Interviewer: The target is 2-amino-4-hydroxy-6-hydroxymethyldihydropteridine pyrophosphokinase from Nevskiales, and the starting design is an 89-residue minibinder.

Target: MPLAYIGLGANLGQPAEQVLQAIAGLAACGQVLAQSPLYRTAPLGEPGQPDYCNAACLIDTALSPQQLMQGLLDLERAAGRVRDGRRWAARRLDLDLLHYQGISLDTPELQLPHPQIGRRNFVLVPLADVAPDLEIPGVGRVGDAARAIGRDGLRTW

Starting design: SKEEEKEIFKILRKKAEEVMNSKDKSESEEIADIFLKIMIDVFDYVSPNRKFVIAVFYLMLEKHFPKNKRIDELKKKLEEWEKFLEKNN

Predicted structure:
């Protein structure tokens, strides 16, 4: 079954609890094989705002890339509904499909590998925790890229 | 028990895969009906994290099988759970 790489972020309410719940919810999309530690980052340009919690997961999935993306959207919607008690309430939970084994896509609806992987340490460092040997075009070996980008502004939760 | 929950959710994930990969509309509706029945039957007995997994499965299914009568039944269970969570928010 194909491997897929999921980025998770939350910054509202109880962000670490939201990320952990989202990881539990990934069981609807596949089998979670590994998860990174939870990371804390300060929001850019606004010191009074709550910190982000970021993580990454490796899953084994039978869903196509498009089905998996829809599953992630459904998970985001479920998190907003359950945590707030209001239907479809906005919840700053962000789930990204970072990469999908053997697939490259560049369509308006879905870009794989995700274009931000090499640009943000809060994406790349957690990804390296679950997939250090993953090779991504334009990024290289994820473990090496994570060391090179560094950990400024990033600490464990 | 945790072992029973684990086995049930292995079955549920397999059903999700069967529904998503089925090319026959009649076959997929039959599989979805079984899937929904299992989720309805276990909902009150599983942990909150597993209830959340069921909520995700529900959202996956409701778009594809909106006329299945079990969709409404599972929706009702989820709404009761949402009210409980809101009360304890």
């Amino acid at each position: 079954m194909p491997l897929a790489y999921i980025g998770l972020g939350a910054n509202l309410g109880q962000p670490a609890e939201q990320v952990l719940q989202a990881i539990a919810g990934l069981a609807a999309c596949g089998q979670v094989l590994a998860q990174s530690p939870l990371y804390r980052t300060a929001p850019l340009g606004e010191p009074g705002q709550p910190d982000y919690c970021n993580a990454a997961c490796l899953i084994d999935t039978a869903l196509s890339p498009q089905q998996l993306m829809q599953g992630l959207l459904d998970l985001e919607r479920a998190a907003g509904r359950v945590r707030d008690g209001r239907r479809w309430a906005a919840r700053r939970l962000d789930l990204d499909l970072l990469h999908y084994q053997g697939i490259s896509l560049d369509t308006p609806e879905l870009q794989l590998p995700h274009p931000q992987i090499g640009r943000r340490n809060f994406v790349l460092v957690p990804l390296a925790d679950v997939a250090p040997d993953l090779e991504i075009p334009g990024v290289g070996r994820v473990g090496d890229a994570a060391r090179a980008i560094g950990r400024d502004g990033l600490r464990t939760w | 028990s945790k072992e029973e929950e684990k086995e049930i959710f292995k079955i549920l994930r397999k059903k999700a895969e069967e529904v998503m990969n089925s090319k026959d509309k009649s076959e997929s509706e039959e599989i979805a009906d079984i899937f929904l029945k299992i989720m309805i039957d276990v909902f009150d007995y599983v942990s909150p994290n597993r209830k959340f997994v069921i909520a995700v499965f529900y959202l996956m299914l409701e778009k594809h099988f909106p006329k299945n009568k079990r969709i409404d039944e599972l929706k009702k269970k989820l709404e009761e759970w949402e009210k409980f969570l809101e009360k304890n928010n």

How does the binder sit?

Designer: Its third helix lies across two target helices, with binder Phe52, Val56, Leu59 and Met60 covering a patch around target Ala28, Leu75 and Ala78. Helices 1 and 4 flank it. All structures and effects on binding here are a model's presumably reasonable guesses, not measurements.

Interviewer: What does L59I+L85V do?

Designer: Binder Leu59 rests against target Asp74, Arg77 and Ala78, while Leu85 grazes target Val82. Predicted binding is greatly reduced. Ile59 misses Arg77, and binder Asn49 and Val53 lose contacts too. Helix 3 may sit less well, though neither mutation can be singled out.

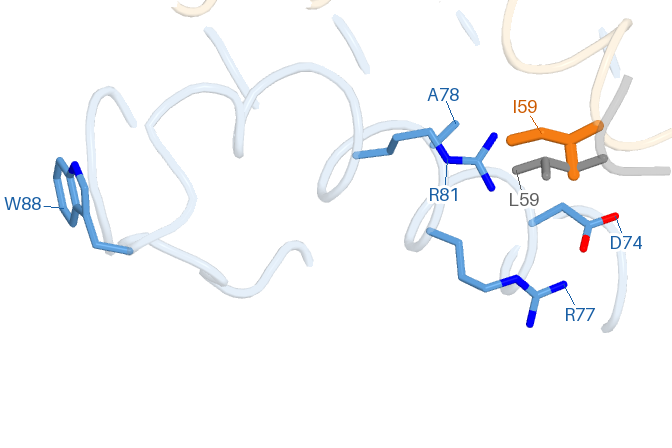
L59I, with the old side chain gray, the new one orange, and target residues, including Asp74, Arg77 and Ala78, blue. These views use one predicted model apiece and draw its polar contacts as dashes; the text counts only contacts that most of the models share.

Interviewer: And M20L?

Designer: Binder Met20 touches target Leu63 and Gln67, and its backbone hydrogen-bonds to Gln67. The predicted effect is strongly negative. Leucine keeps only Leu63 and the binder shifts, suggesting that methionine's flexible reach helps seat it.

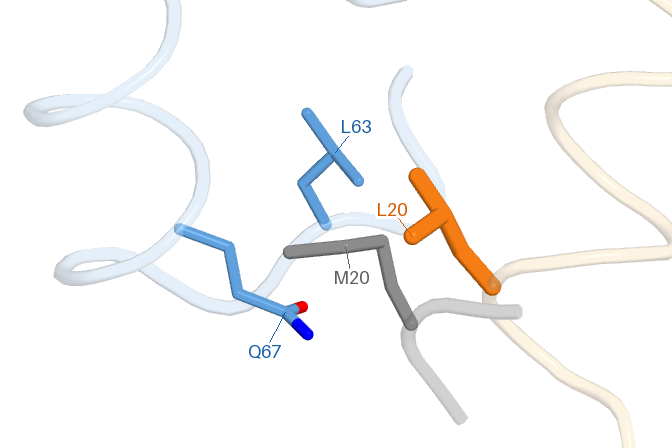
M20L beside target Leu63 and Gln67.

Interviewer: What about K75L?

Designer: Binder Lys75, in helix 4, has no lasting target contact. Predicted binding is sharply reduced. The mutant cannot be placed reliably on the target, and the contacts don't explain why.

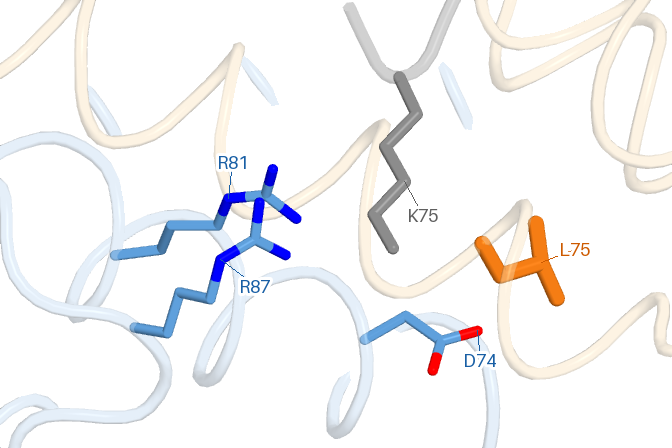
K75L overlaid on the earlier pose, with target Asp74, Arg81 and Arg87.

Interviewer: How does E82Q fare?

Designer: Binder Glu82, also in helix 4, forms a salt bridge with target Arg81. Predicted binding is reduced. Glutamine makes no stable contact, probably because it removes the charge and offers nothing in exchange.

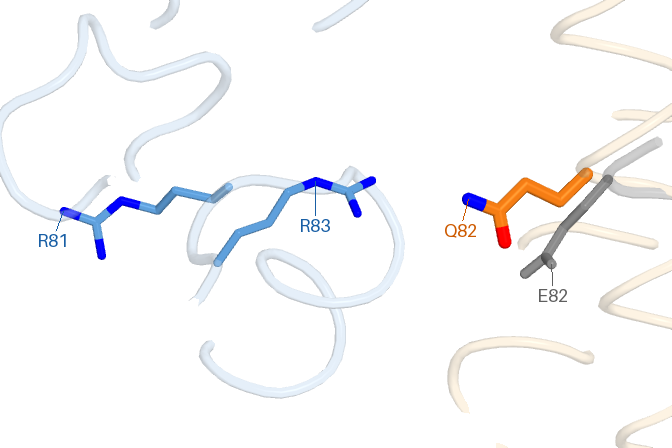
E82Q near target Arg81 and Arg83.

Interviewer: And E86T, a turn further along?

Designer: Binder Glu86 just brushes Gly85 in a target loop. Predicted binding is essentially unchanged. Threonine sits more snugly against that glycine without evident benefit, so the starting sequence remains the working design.

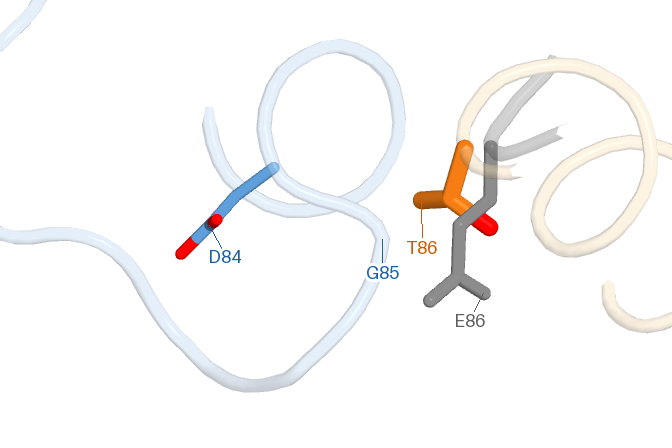
E86T beside target Asp84 and Gly85.

Interviewer: What happens with L59A+E86D?

Designer: These replace binder Leu59, against target Asp74, Arg77 and Ala78, and Glu86, near target Gly85. The predicted effect is strongly negative, with no dependable pose. Alanine may leave the patch poorly covered, but its effect isn't isolated.

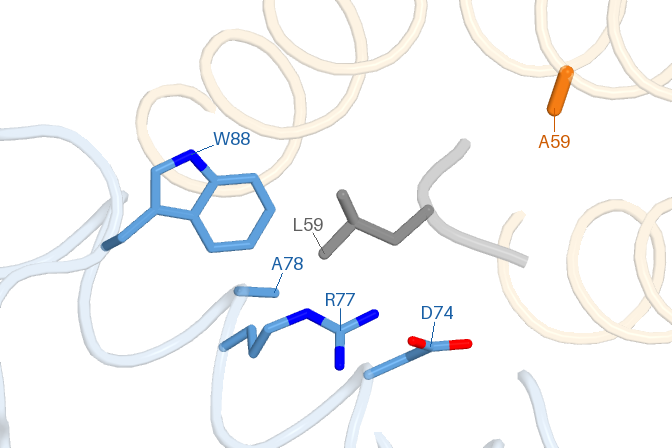
L59A overlaid on the earlier pose, with target Asp74, Arg77 and Ala78.

Interviewer: What about E17V?

Designer: Binder Glu17, in helix 1, lies against target Ala62. Predicted binding is improved, and this mutant becomes the working design. Valine keeps the contact, and plausibly suits alanine's methyl group better than a charged residue does. Binder Arg13 also gains a hydrogen bond to the backbone of target Ala27, and binder Glu82 reaches target Val82.

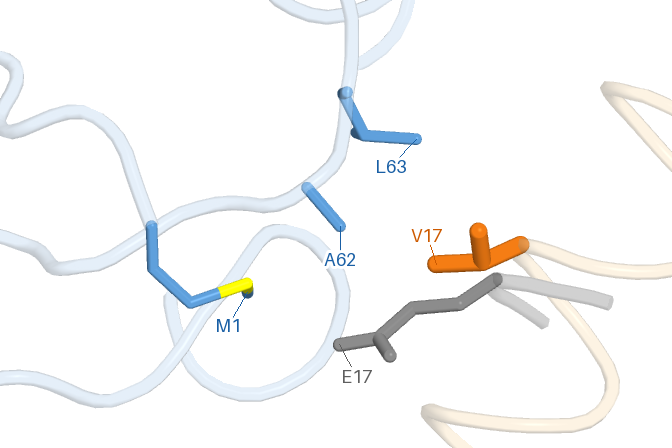
E17V near target Ala62 and Leu63.

Interviewer: How does Y58F+K63R compare?

Designer: In binder helix 3, Tyr58 has no regular target contact, while Lys63 forms a salt bridge with target Asp74, close to the target's positive Arg77. Predicted binding is greatly reduced. No reliable pose emerges, and either mutation could be responsible.

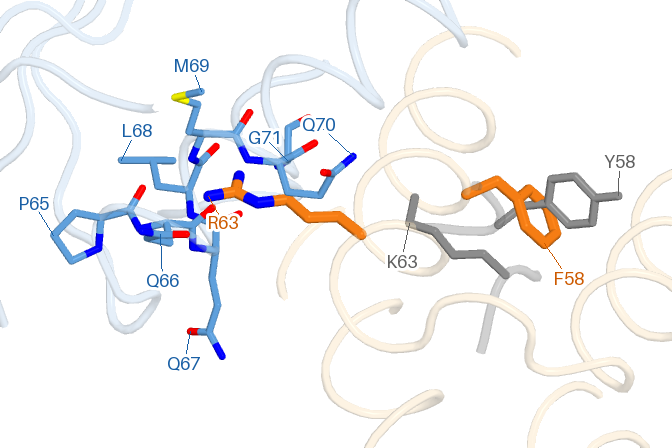
Y58F+K63R overlaid on the earlier pose, with target Pro65 through Gly71.

Interviewer: And K63R alone?

Designer: It replaces the same lysine beside target Asp74 and Arg77. Again the predicted effect is strongly negative and the placement uncertain, so this mutation suffices without Y58F. Perhaps arginine's bulkier charged group fits poorly beside Arg77.

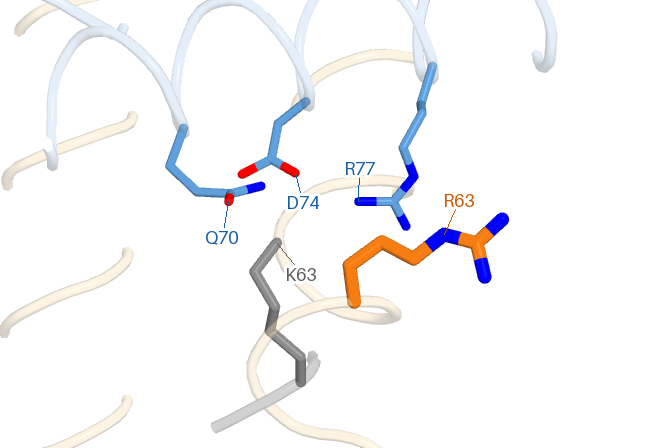
K63R overlaid on the earlier pose, with target Gln70, Asp74 and Arg77.

Interviewer: What does F52L+L59F+E82M do?

Designer: Binder Phe52 spans target Gln21, Gly25, Leu75, Ala78, Ala79 and Val82. Leu59 meets target Asp74, Arg77 and Ala78, and Glu82 meets target Arg81 and Val82. Predicted binding is heavily reduced, leaving no convincing pose. Losing a ring that fills space over small residues may matter, but the three effects can't be separated.

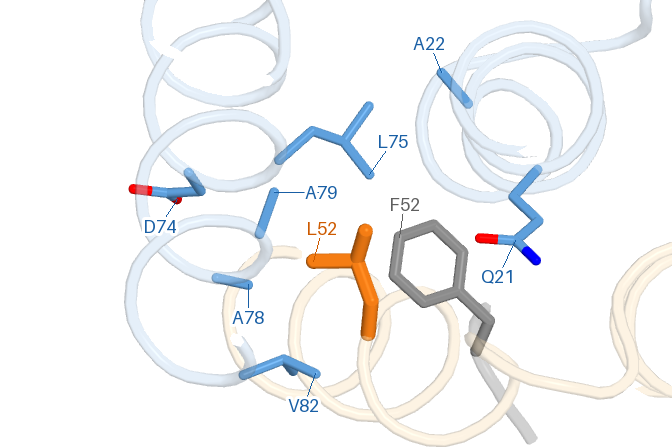
F52L among target Gln21, Leu75, Ala78, Ala79 and Val82.

Interviewer: And K63H+L85Y?

Designer: Binder Lys63 pairs with target Asp74, and Leu85 skims target Val82. The predicted effect is positive, so both mutations join the working design. Neither new residue holds a steady contact, though binder Arg13 and Met20 gain packing against target Ala28 and Gln67, respectively. Mostly neutral histidine might ease repulsion from target Arg77, but neither mutation is isolated.

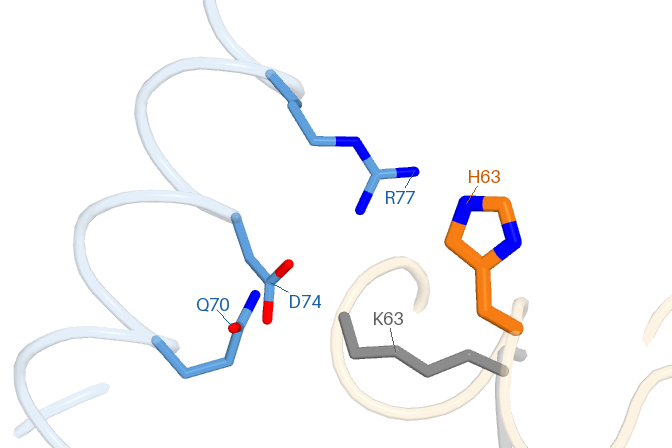
K63H near target Gln70, Asp74 and Arg77.

Interviewer: What about H64K next door?

Designer: Binder His64 makes no consistent target contact. Predicted binding is reduced. Lysine makes none either, and the packing just gained by Arg13 and Met20 disappears. Other contacts form, including a salt bridge from binder Glu79 to target Arg81, so the cause is unclear.

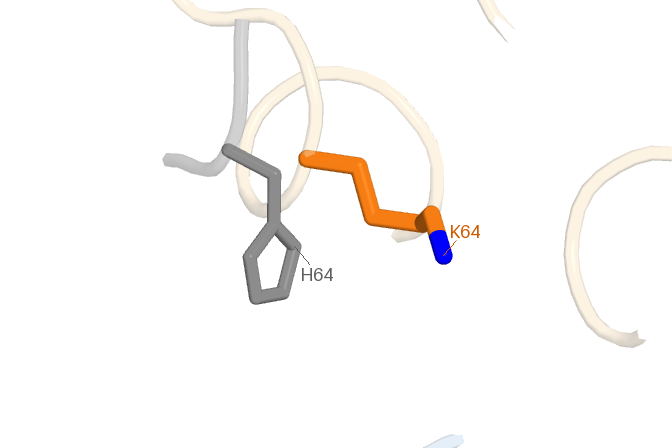
H64K, with no target residue close enough to draw.

Interviewer: How does M20N+E86L fare?

Designer: Binder Met20 now rests on target Gln67, and Glu86 lightly touches target Arg81, Val82 and Arg83. The predicted effect is strongly negative. Asn20 still meets Gln67, while Leu86 has no stable partner. Hydrogen bonds from binder Arg13 to target Ala27 and binder Asn21 to target Gln67 are lost. Shortening residue 20 may again unsettle helix 1, although E86L could contribute.

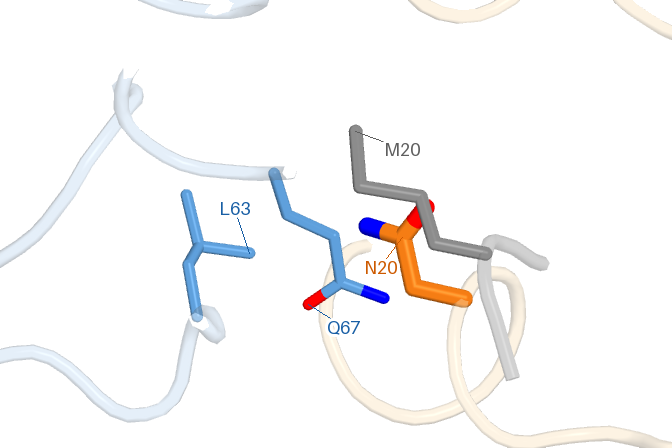
M20N beside target Leu63 and Gln67.

Interviewer: And A55L+L59V+E82I?

Designer: Binder Ala55, in helix 3, has no firm contact. Leu59 covers target Asp74, Arg77 and Ala78, and Glu82 now only grazes target Arg81. Predicted binding is improved, and the working design takes all three. Leu55 reaches target Ala78, Val59 keeps leucine's partners and adds Arg81, and Ile82 meets target Val82. Binder Glu62 gains a salt bridge to Arg81. Together they probably cover more nonpolar surface while giving that arginine a charged partner.

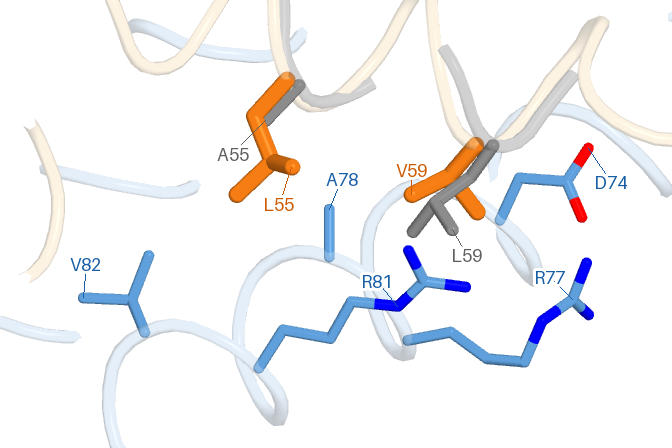
A55L+L59V with target Asp74, Arg77, Ala78, Arg81 and Val82.

Interviewer: What happens with F52Y+I82T?

Designer: Binder Phe52 bridges the two target helices, and Ile82 leans on target Val82. Predicted binding is reduced. Tyr52 hydrogen-bonds to the backbone of target Leu75 and Ala79 but loses packing against Leu75, and Thr82 scarcely reaches Val82. Both add hydroxyls where nonpolar contact may serve better.

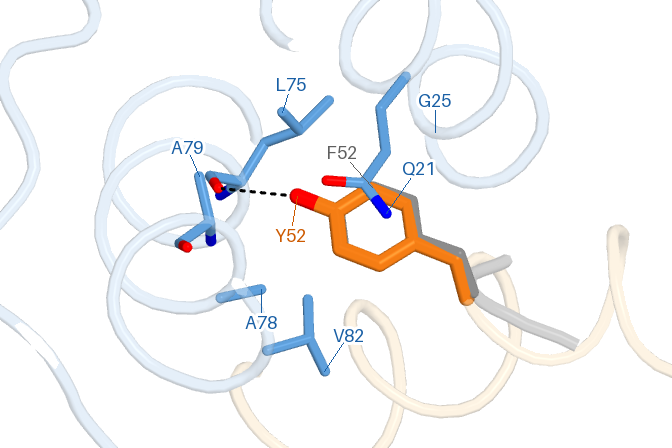
F52Y among target Gln21, Gly25, Leu75, Ala78, Ala79 and Val82.

Interviewer: Which design is best overall?

Designer: The one carrying E17V+A55L+L59V+K63H+E82I+L85Y. Its predicted binding is greatly improved over the start, and its interface is modelled with confidence.

Final design: SKEEEKEIFKILRKKAVEVMNSKDKSESEEIADIFLKIMIDVFDYVSPNRKFVILVFYVMLEHHFPKNKRIDELKKKLEEWIKFYEKNN

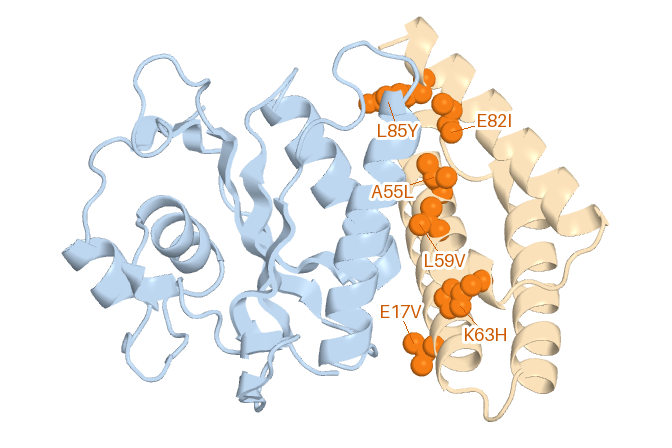
The final complex, with the target pale blue, the binder pale orange and the mutated side chains as orange spheres.

Interviewer: So what does this target want from a binder?

Designer: The predictions favor a nonpolar face on binder helix 3, with Phe52, Leu55, Val56, Val59 and Met60 over target Ala28, Leu75 and Ala78. In helix 1, they favor valine at 17 against target Ala62 and flexible methionine at 20 against target Leu63 and Gln67, with binder Arg13 and Asn21 supplying hydrogen bonds. In helix 4, bulky Trp81, Ile82 and Tyr85 gather around target Val82. Target Arg81 appears to prefer an acidic partner, here binder Glu62. Several of these choices are supported only in combination.

The predictions disfavor arginine at binder position 63, shorter side chains at 20, and adding hydroxyls at 52 and 82 together. They also disfavor Lys64 and Leu75 in the binder, so a position without target contacts is not necessarily free to change.